# Shaping a minibinder against zeta toxin

The target is a zeta toxin from Eubacteriales, possibly a single domain of the full protein. Its binding site is a largely hydrophobic helix bordered by loops and arginines.

Target sequence: MQTIYIMVGVPGAGKTTFAKKYLSHAVYLGTDNIRKELYGRELTLRGRKRVRRILYDRMKEALSTGNDIVIDCTNITRRRRKALLDKLPSGIRAAAIYLDTPLMTALKNNRRRKRHVPMIGICMMYQTLSEPSETEGFAKIYKIHGDMEEKHIMKQLYRYRKETY

Starting minibinder, 66 residues: SKKAEEFFSEVKKLKEEYEKKLKKDPNSKKIEDRLMVFEIVLDTLPDDTDEIIEKIAKLFKEYEKQ

This is the structural model for those sequences.
């Protein structure tokens, strides 16, 4: 069964690293890459509607090929997650990957990036973040802590994929 | 709520003002950072309770003083 993985976390939470390391089988779709393509900058919020439209178009294309997909966006509100989930055809299973990263860790990680979000923006996002819930329509929610061992993470992800194939 | 709508309206006005400032000073990191914060507020707050909105507004006012 085809799965879409929706990353959930503030800037600096480790979403991109997690997706590249543990979800390498999935087609990667990230809004920062789209912004870089359109505007030459990963960290501009210009053209939010245009960026989202492109994301949805690429998601539809990737779904049509039968691949798993990972959506690397902050996805911190139920409204944003609903916007993604409402666009899924029947037969697509959604899983949330919630990176429960402490605020101070996210702030430190963000500061180490080549381009970074203003710290106050991350604080605002952290205050706004709504933990994903099965009532939103996720078939599975993975809550990832920064101190989890790699073997444990891989076991949980492998077990889930096995049960649905 | 009416209080949340008033806050959004004020942030929208600030965004428009700073977009004009950016045209006059297109390399200003300070202006770009402020616009990014305004966009974050406008993108995230429509879903939130009045309690969360009050917390965000307090953070925003402290940021605006800088």
């Amino acid at each position: 069964m085809q799965t879409i993985y929706i990353m959930v976390g503030v800037p600096g939470a480790g979403k991109t690293t997690f997706a590249k390391k543990y979800l390498s089988h999935a087609v990667y779709l990230g809004t920062d890459n789209i912004r870089k393509e359109l505007y030459g900058r990963e960290l501009t919020l210009r053209g939010r509607k245009r960026v989202r439209r492109i994301l949805y178009d690429r998601m539809k294309e990737a779904l049509s090929t039968g691949n798993d997909i990972v959506i690397d966006c902050t996805n911190i509100t139920r409204r944003r997650r609903k916007a993604l989930l409402d666009k899924l055809p029947s037969g697509i299973r959604a899983a949330a990957i919630y990176l429960d990263t402490p605020l101070m860790t996210a702030l430190k990680n963000n500061r180490r990036r080549k381009r970074h979000v203003p710290m106050i923006g991350i604080c605002m996002m952290y205050q706004t973040l709504s933990e994903p819930s099965e009532t939103e329509g996720f078939a599975k929610i993975y809550k990832i802590h920064g101190d989890m061992e790699e073997k444990h993470i891989m076991k949980q992800l492998y077990r889930y994929r096995k049960e649905t194939y | 709520s009416k209080k949340a709508e008033e806050f959004f309206s004020e942030v929208k006005k600030l965004k428009e003002e700073y977009e004009k400032k950016l045209k006059k000073d297109p390399n200003s990191k300070k202006i770009e950072d402020r616009l990014m914060v305004f966009e974050i507020v406008l993108d995230t707050l429509p879903d939130d309770t009045d309690e969360i909105i009050e917390k965000i507004a307090k953070l925003f006012k402290e940021y605006e003083k800088q």

Binder helices 2 and 3 lie against the target stretch from Pro118 to Thr128, while acidic binder residues pair with target Arg41, Arg48, Arg52, Arg79 and Arg80. All structures and outcomes here come from computation, not from measurements of binding. Each mutant is built on and compared with the baseline, the best design so far.

## Helix 2 and its neighbours on helix 3

Q: Does Thr44Leu/Lys55Arg make this a weaker binder?

A: No, it is predicted to be stronger, and it becomes the baseline. Binder Thr44 rests on target Thr128, whereas leucine also reaches Met124 and Met125, a greasy surface that plausibly suits it better. Binder Arg55 forms a hydrogen bond to target Gln127, which lysine only grazes. Either swap could contribute.

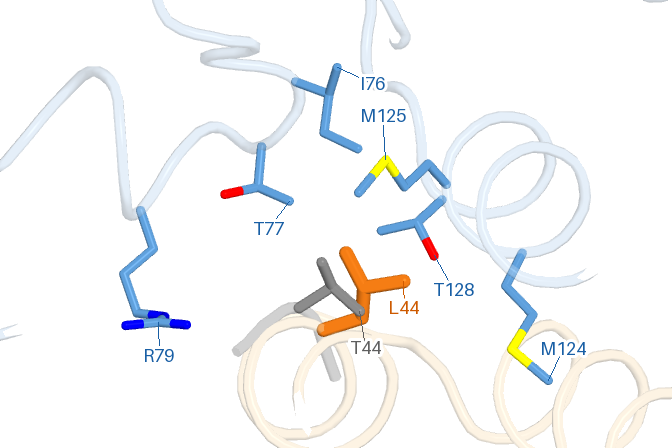
Thr44Leu is shown with the old side chain gray, the new one orange, and target residues, including Met124, Met125 and Thr128, blue. In every panel, a dashed line is a polar contact in that particular model; the text follows the consensus of the predictions, so the two can differ.

Q: Is Leu35Arg/Leu44Ile worth synthesizing for tighter binding?

A: Probably not; predicted binding is unchanged, and the baseline stays. Binder Arg35 gains a hydrogen bond to the backbone of target Thr44, where leucine has no steady contact. Binder Ile44 keeps target Met124 and Thr128 but loses Met125. The effects may cancel, or both may be small.

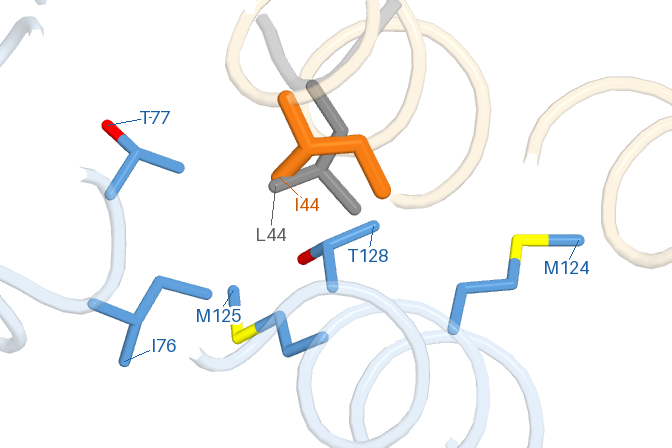
Leu44Ile is shown beside target Met124, Met125 and Thr128.

Q: Plainly, does Leu35Asp/Phe60Tyr help or harm binding?

A: It harms predicted binding severely and is dropped. In the baseline, binder Phe60 sits on target Met124, and binder Leu35 has no steady partner. The mutant cannot be placed reliably on the target, so no new contacts explain the result. Burying a tyrosine hydroxyl could be costly, as could putting aspartate in a helix.

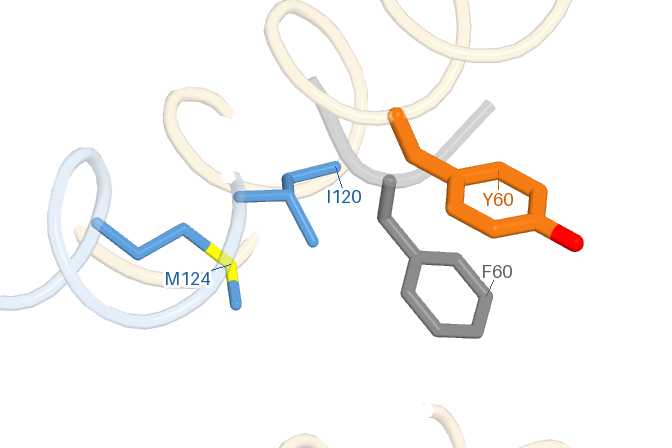
Phe60Tyr is shown with target Ile120 and Met124.

Q: Might Asp33Asn/Met36Leu weaken the binder?

A: Yes, the prediction is weaker binding, so neither swap is kept. Binder residue 33 touches target Pro118 in either form. Binder Leu36 keeps methionine's contacts with target Leu45 and Pro118 but falls short of Val117. Shorter reach or the lost negative charge might matter, though these small contact changes do not clearly explain the decline.

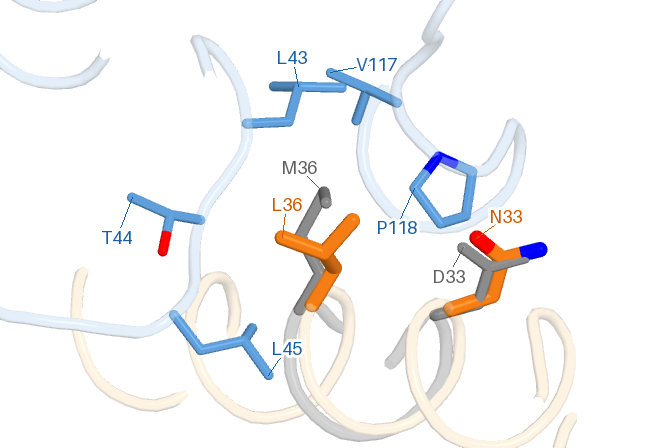
Met36Leu and Asp33Asn are shown near target Leu45, Val117 and Pro118.

## The middle of helix 2 and the following loop

Q: If tighter binding is the goal, is Ile40Phe/Pro46Glu worth making?

A: No, it is expected to bind far worse and is set aside. Binder Ile40 fits against target Gly121 and Met125, and phenylalanine adds Leu45 and Val117. Binder Glu46 gains a salt bridge to target Arg48 and a backbone hydrogen bond to Arg79, which proline only brushes. Yet binder Val37 loses target Met124. The bulky ring may lift the helix, or removing proline may loosen the loop.

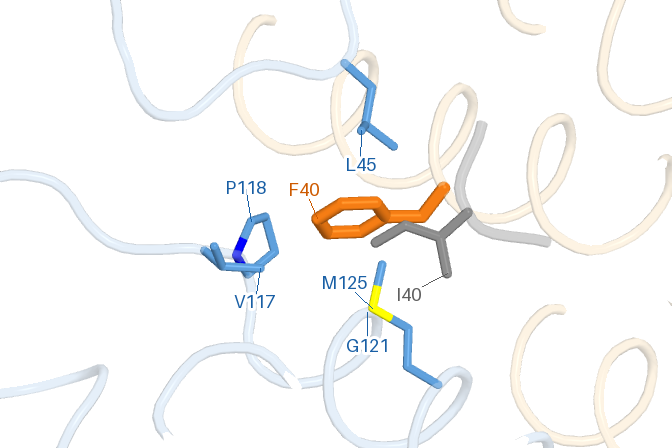
Ile40Phe is shown among target Leu45, Val117, Gly121 and Met125.

Q: Does Val37Phe/Asp47Leu help or harm?

A: It does great harm in the prediction, and the baseline stands. Binder Val37 nestles among target Pro118, Ile120 and Met124, while binder Asp47 hydrogen-bonds to target Thr77 and forms a salt bridge with Arg79. The mutant has no dependable bound arrangement, so crowding by the ring and loss of the charge pair are only possible explanations.

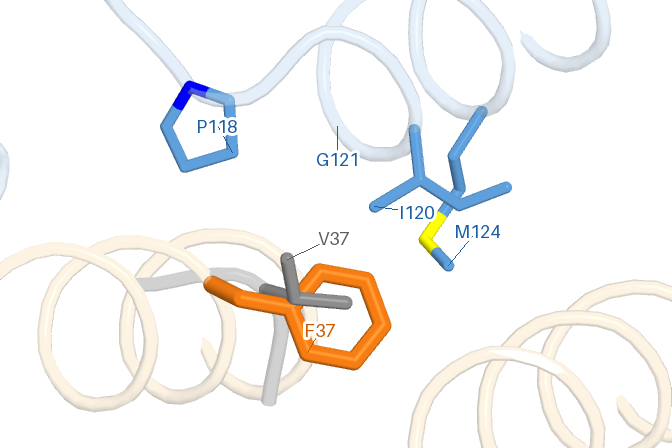
Val37Phe is shown with target Pro118, Ile120, Gly121 and Met124.

Q: Would Asp47Gln/Ile52Tyr leave the binder weaker?

A: Yes, far weaker as modelled, and it is discarded. Binder Gln47 gives up aspartate's hydrogen bond to target Thr77 and salt bridge to Arg79. Binder Tyr52 leans on and hydrogen-bonds to target Thr128, which isoleucine only skims, but binder Asp48 loses its contact with that threonine. Together the swaps may unsettle the binder's loop.

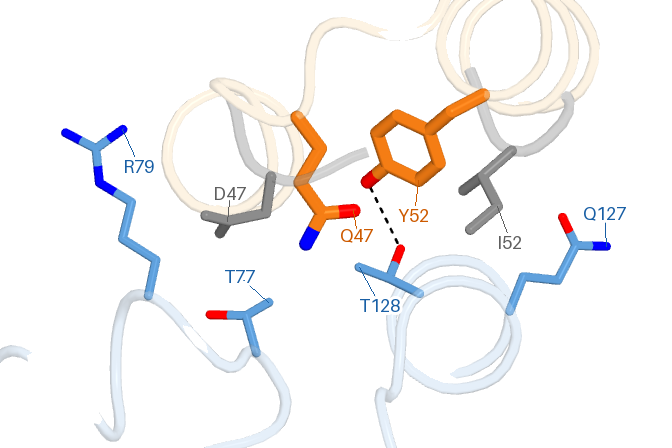
Asp47Gln and Ile52Tyr are shown with target Thr77, Arg79, Gln127 and Thr128.

Q: Is Ile40Ala/Arg55Lys worth synthesizing as a tighter binder?

A: No, computed binding is far worse, so the baseline holds. Binder Ala40 loses target Gly121 and scarcely reaches Met125, and binder Lys55 loses the hydrogen bond to target Gln127. Binder Asp43 also stops nestling against target Arg48. Glycine leaves a hollow in a helix surface, and alanine may be too small to fill this one.

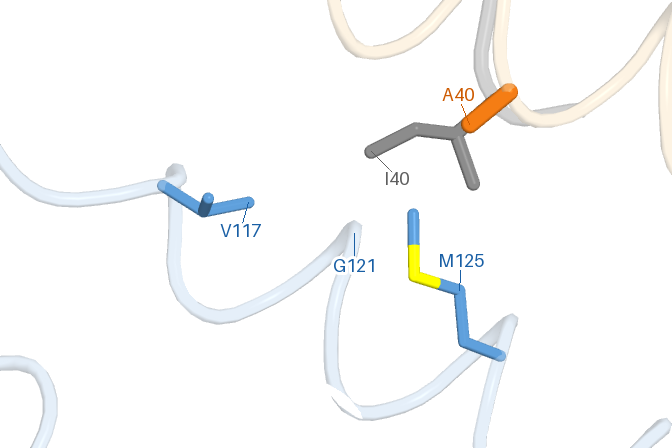
Ile40Ala is shown opposite target Val117, Gly121 and Met125.

## Around target Met124 and the nearby arginines

Q: Put simply, does Thr49Asn/Leu59Met help or harm?

A: It helps predicted binding, and both swaps enter the baseline. Binder Met59 keeps leucine's contacts with target Ile120 and Met124 and adds Cys123, while binder residue 49 has no steady contact either way. Binder Asp47 and Asp48 lose their packing against target Arg79 and Thr128, respectively. Flexible methionine may follow the nonpolar surface better, though asparagine could also act through the loop's shape.

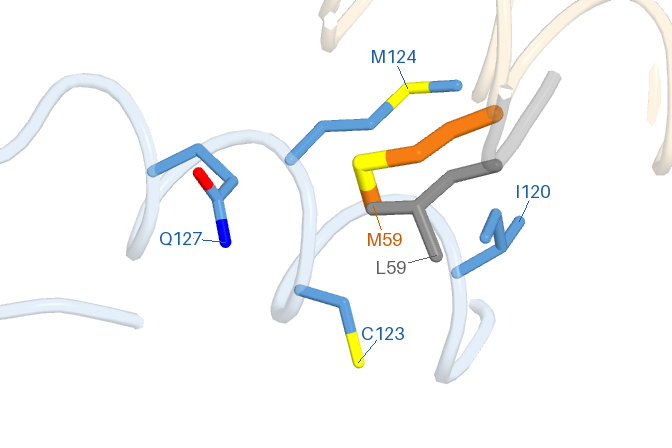
Leu59Met is shown with target Ile120, Cys123, Met124 and Gln127.

Q: Does Lys20Glu/Val41Ile weaken binding?

A: No, it is predicted to be equivalent, and the baseline stays. The charge reversal at binder position 20 is on helix 1 and has no steady target partner. Binder Ile41 meets target Met124 just as valine does, so its extra carbon appears to add little.

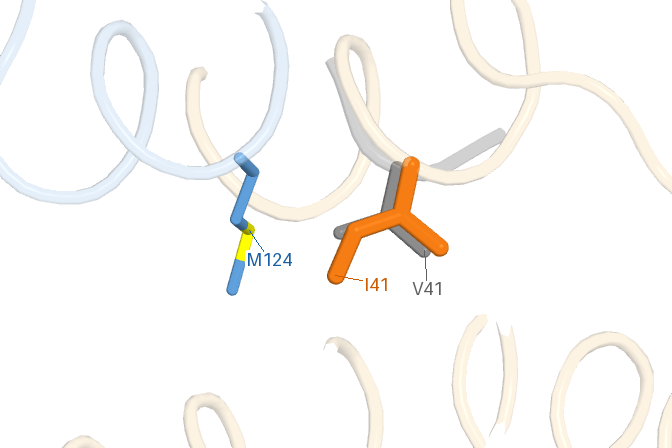
Val41Ile is shown beside target Met124.

Q: Would Asp43Ala/Leu44Arg be worth making for a tighter hold?

A: No, it is predicted to bind worse and is not kept. Binder Ala43 forfeits aspartate's salt bridges to target Arg48, Arg52 and Arg80 and the backbone hydrogen bond to Arg79. Binder Arg44 leaves leucine's nonpolar patch and hydrogen-bonds to target Thr74, but sits near the positive charges of target Arg35 and Arg80. Poorer charge matching probably outweighs the gains, which include binder Leu45 touching target Thr128.

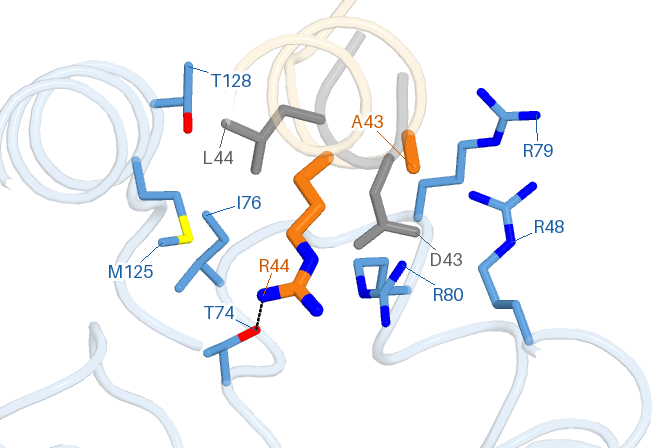
Leu44Arg and Asp43Ala are shown with target Arg48, Thr74, Arg79 and Arg80.

## The start of helix 2 and the target loops

Q: Does Met36Tyr/Arg55Lys help or harm the binder?

A: Neither, really, according to the prediction, so the baseline is unchanged. Binder Tyr36 keeps target Leu43, Val117 and Pro118 and adds Leu45, which binder Leu35 lets go. Binder Lys55 loses the hydrogen bond to target Gln127. These nonpolar target loops seem to have room for an aromatic ring.

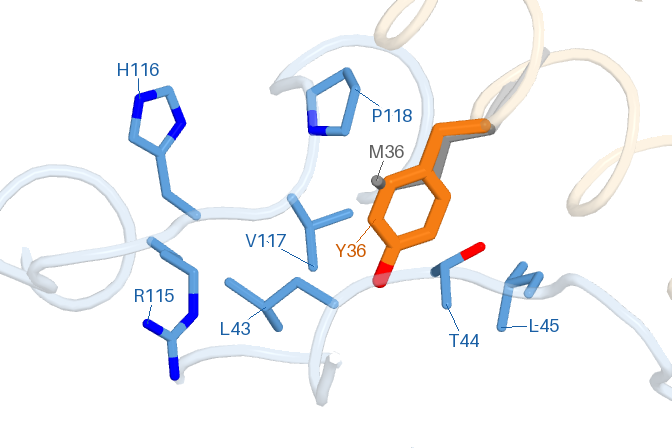
Met36Tyr is shown among target Leu43, Leu45, Val117 and Pro118.

Q: Is the binder any weaker with Glu32Gln/Arg55Lys?

A: No, its computed binding is about the same, and the baseline remains. Binder Gln32 loses glutamate's salt bridge to target Arg41 and its contact with Leu45, while binder Lys55 only grazes target Gln127. Polar contacts at an interface's edge compete with water, which may explain why these seem dispensable.

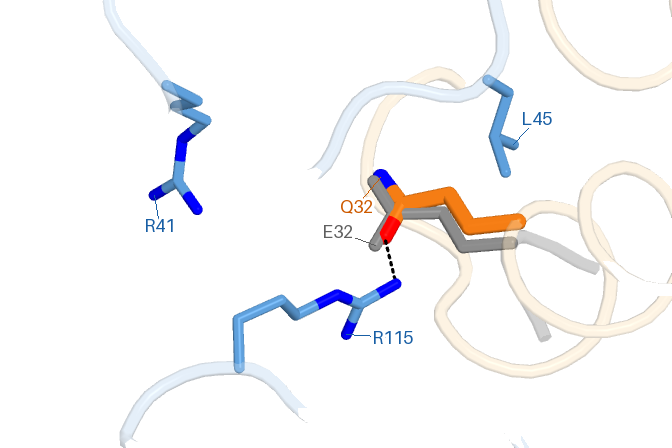
Glu32Gln is shown with target Arg41, Leu45 and Arg115.

## Along the target helix from Met124 to Thr128

Q: Is Val41Ile/Arg55Lys worth synthesizing to gain affinity?

A: Probably not; modelled binding looks unchanged, and neither swap is adopted. Binder residue 41 stays against target Met124, and binder Lys55 again gives up the hydrogen bond to target Gln127. Both swaps preserve the side chain's general character, which may be enough here.

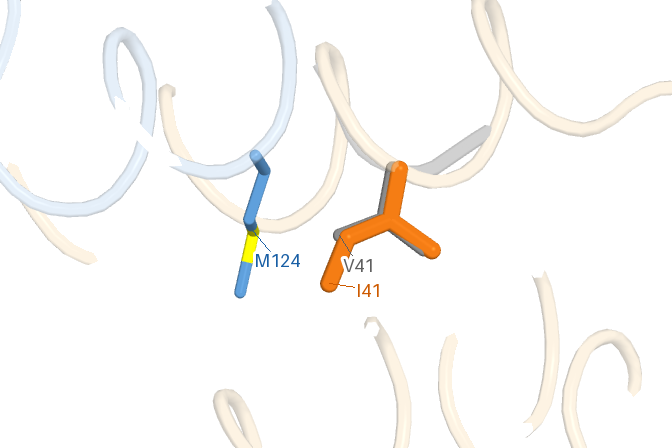
Val41Ile is shown next to target Met124.

Q: In plain terms, does Glu19Asp/Ile52Leu help or harm?

A: Neither, as predicted, and the baseline carries on. Binder residue 19 has no steady contact in either form. Binder Leu52 adds target Gln127 to isoleucine's contact with Thr128, but binder Ile56 loses that threonine. The packing seems merely redistributed.

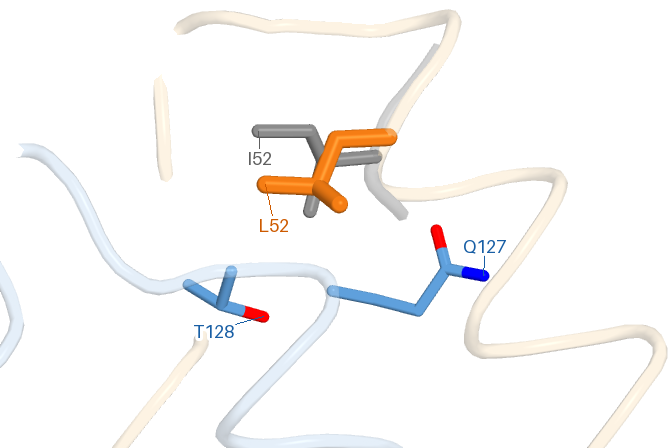
Ile52Leu is shown with target Gln127 and Thr128.

Q: Could Asp33Tyr/Ile56Arg make this a weaker binder?

A: Yes, it is expected to be weaker and is dropped. Binder residue 33 stays on target Pro118. Binder Arg56 still touches target Met124 and adds hydrogen bonds to its backbone and to Gln127 and Thr128. Binder Ile40 and Asp47 gain contacts too, but binder Met36, Val37 and Arg55 lose theirs with target Val117, Met124 and Gln127, respectively. A long, charged side chain replacing a compact nonpolar one may shift the fit, though losing the acid at 33 could also matter.

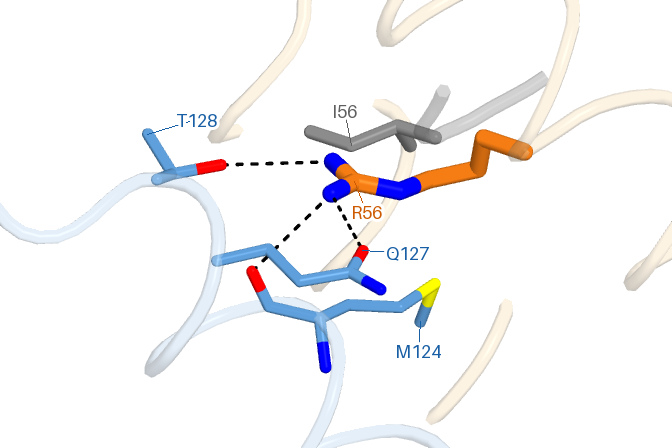
Ile56Arg is shown with target Met124, Gln127 and Thr128.

Q: For tighter binding, is Leu22Ile/Val41Leu worth making?

A: Probably not; the prediction is about the same, and the baseline stays. Binder Ile22 loses a faint touch on target Leu45, binder Leu41 keeps target Met124, and binder Met36 slips off target Val117. Binder position 41 appears to accept valine, isoleucine or leucine.

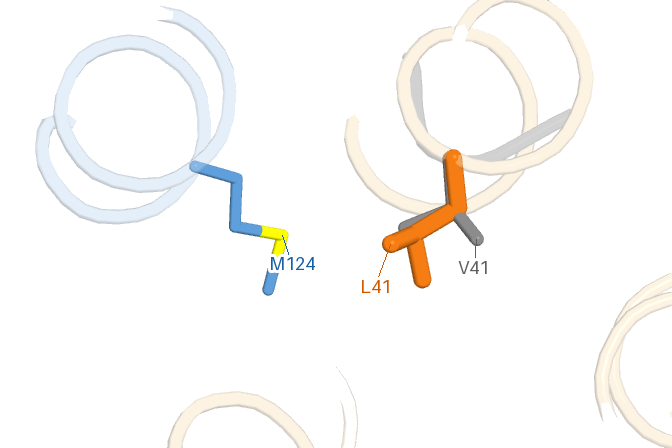
Val41Leu is shown against target Met124.

## The rim of the interface

Q: Does Met36Trp/Tyr63Lys help or harm binding?

A: It harms predicted binding and is not carried forward. Binder Trp36 keeps methionine's partners and adds target Leu45 and His116. However, binder Lys63 abandons tyrosine's contact with target Ile120, and binder Ile56 loses target Thr128. Uncovering the nonpolar Ile120 may be costly, or tryptophan may be too bulky; this pair cannot separate the two.

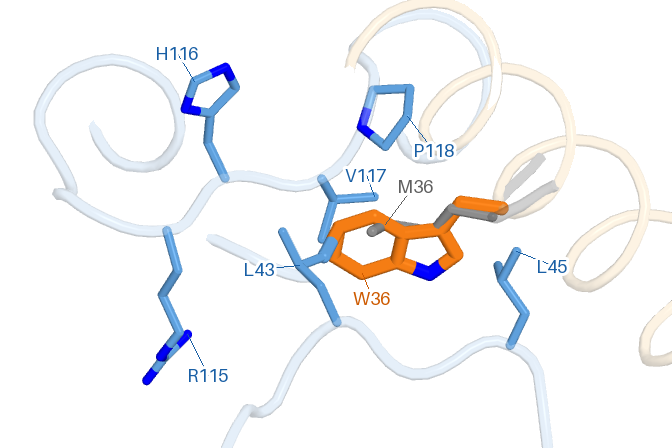
Met36Trp is shown among target Leu43, Leu45, His116, Val117 and Pro118.

Q: Would Lys29Gln/Arg55Lys weaken the binder?

A: No, it is computed to be equivalent, and the baseline stands. Binder residue 29 trades a glancing contact with target His116 for one with Arg115, and binder Glu32 gains a salt bridge to that arginine. Binder Lys55 loses the hydrogen bond to target Gln127. These peripheral exchanges appear small or offsetting.

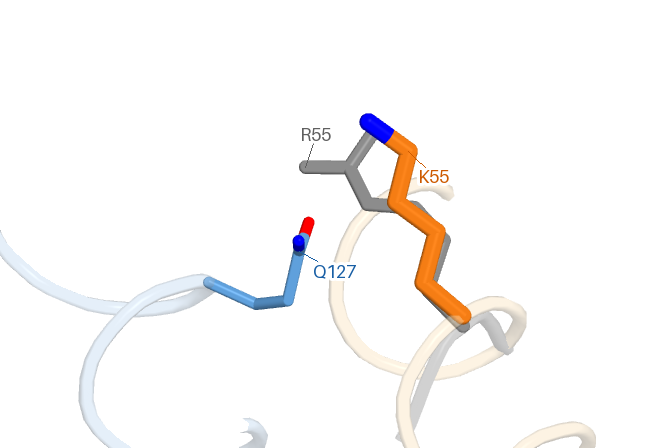
Arg55Lys is shown beside target Gln127.

## The whole interface

The best design carries Thr44Leu/Thr49Asn/Lys55Arg/Leu59Met. It is predicted to bind far better than the starting design, and its interface is modelled with confidence.

Final sequence: SKKAEEFFSEVKKLKEEYEKKLKKDPNSKKIEDRLMVFEIVLDLLPDDNDEIIERIAKMFKEYEKQ

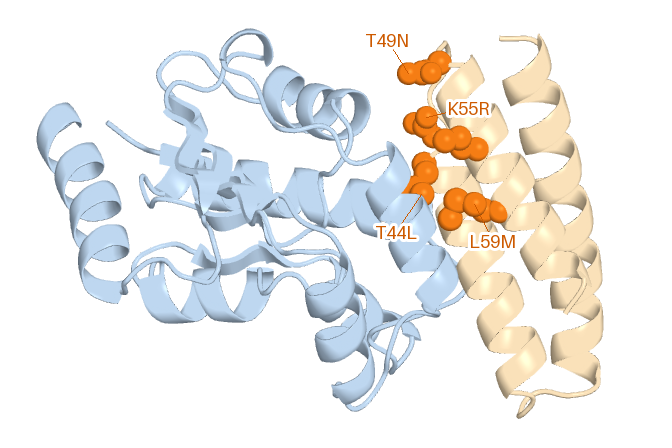
The final complex is shown with the target pale blue, the binder pale orange, and side chains that differ from the start as orange spheres.

The predictions favor a continuous nonpolar face against target Pro118 to Thr128, centred on Met124. Binder Val37, Ile40, Val41 and Leu44 supply medium-sized aliphatic side chains from helix 2, while helix 3 adds Ile56, flexible Met59 and aromatic Phe60 and Tyr63. Binder position 36 covers the neighbouring target loops with methionine or tyrosine. Beside this face, the predictions favor acids toward the target's arginines, with binder Asp43 meeting target Arg48, Arg52 and Arg80, and binder Glu39 also pairing with Arg48. The polar contacts of binder Glu32 and Arg55 look optional.

Because the swaps come in pairs, advice on any single position is an inference. On the binder, the predictions argue against aromatic rings at 37 and 40, alanine at 40, positive charges at 44, 56 and 63, and removing the acids at 33, 43 and 47. They favor side chains that preserve the close nonpolar fit over those that simply add contacts.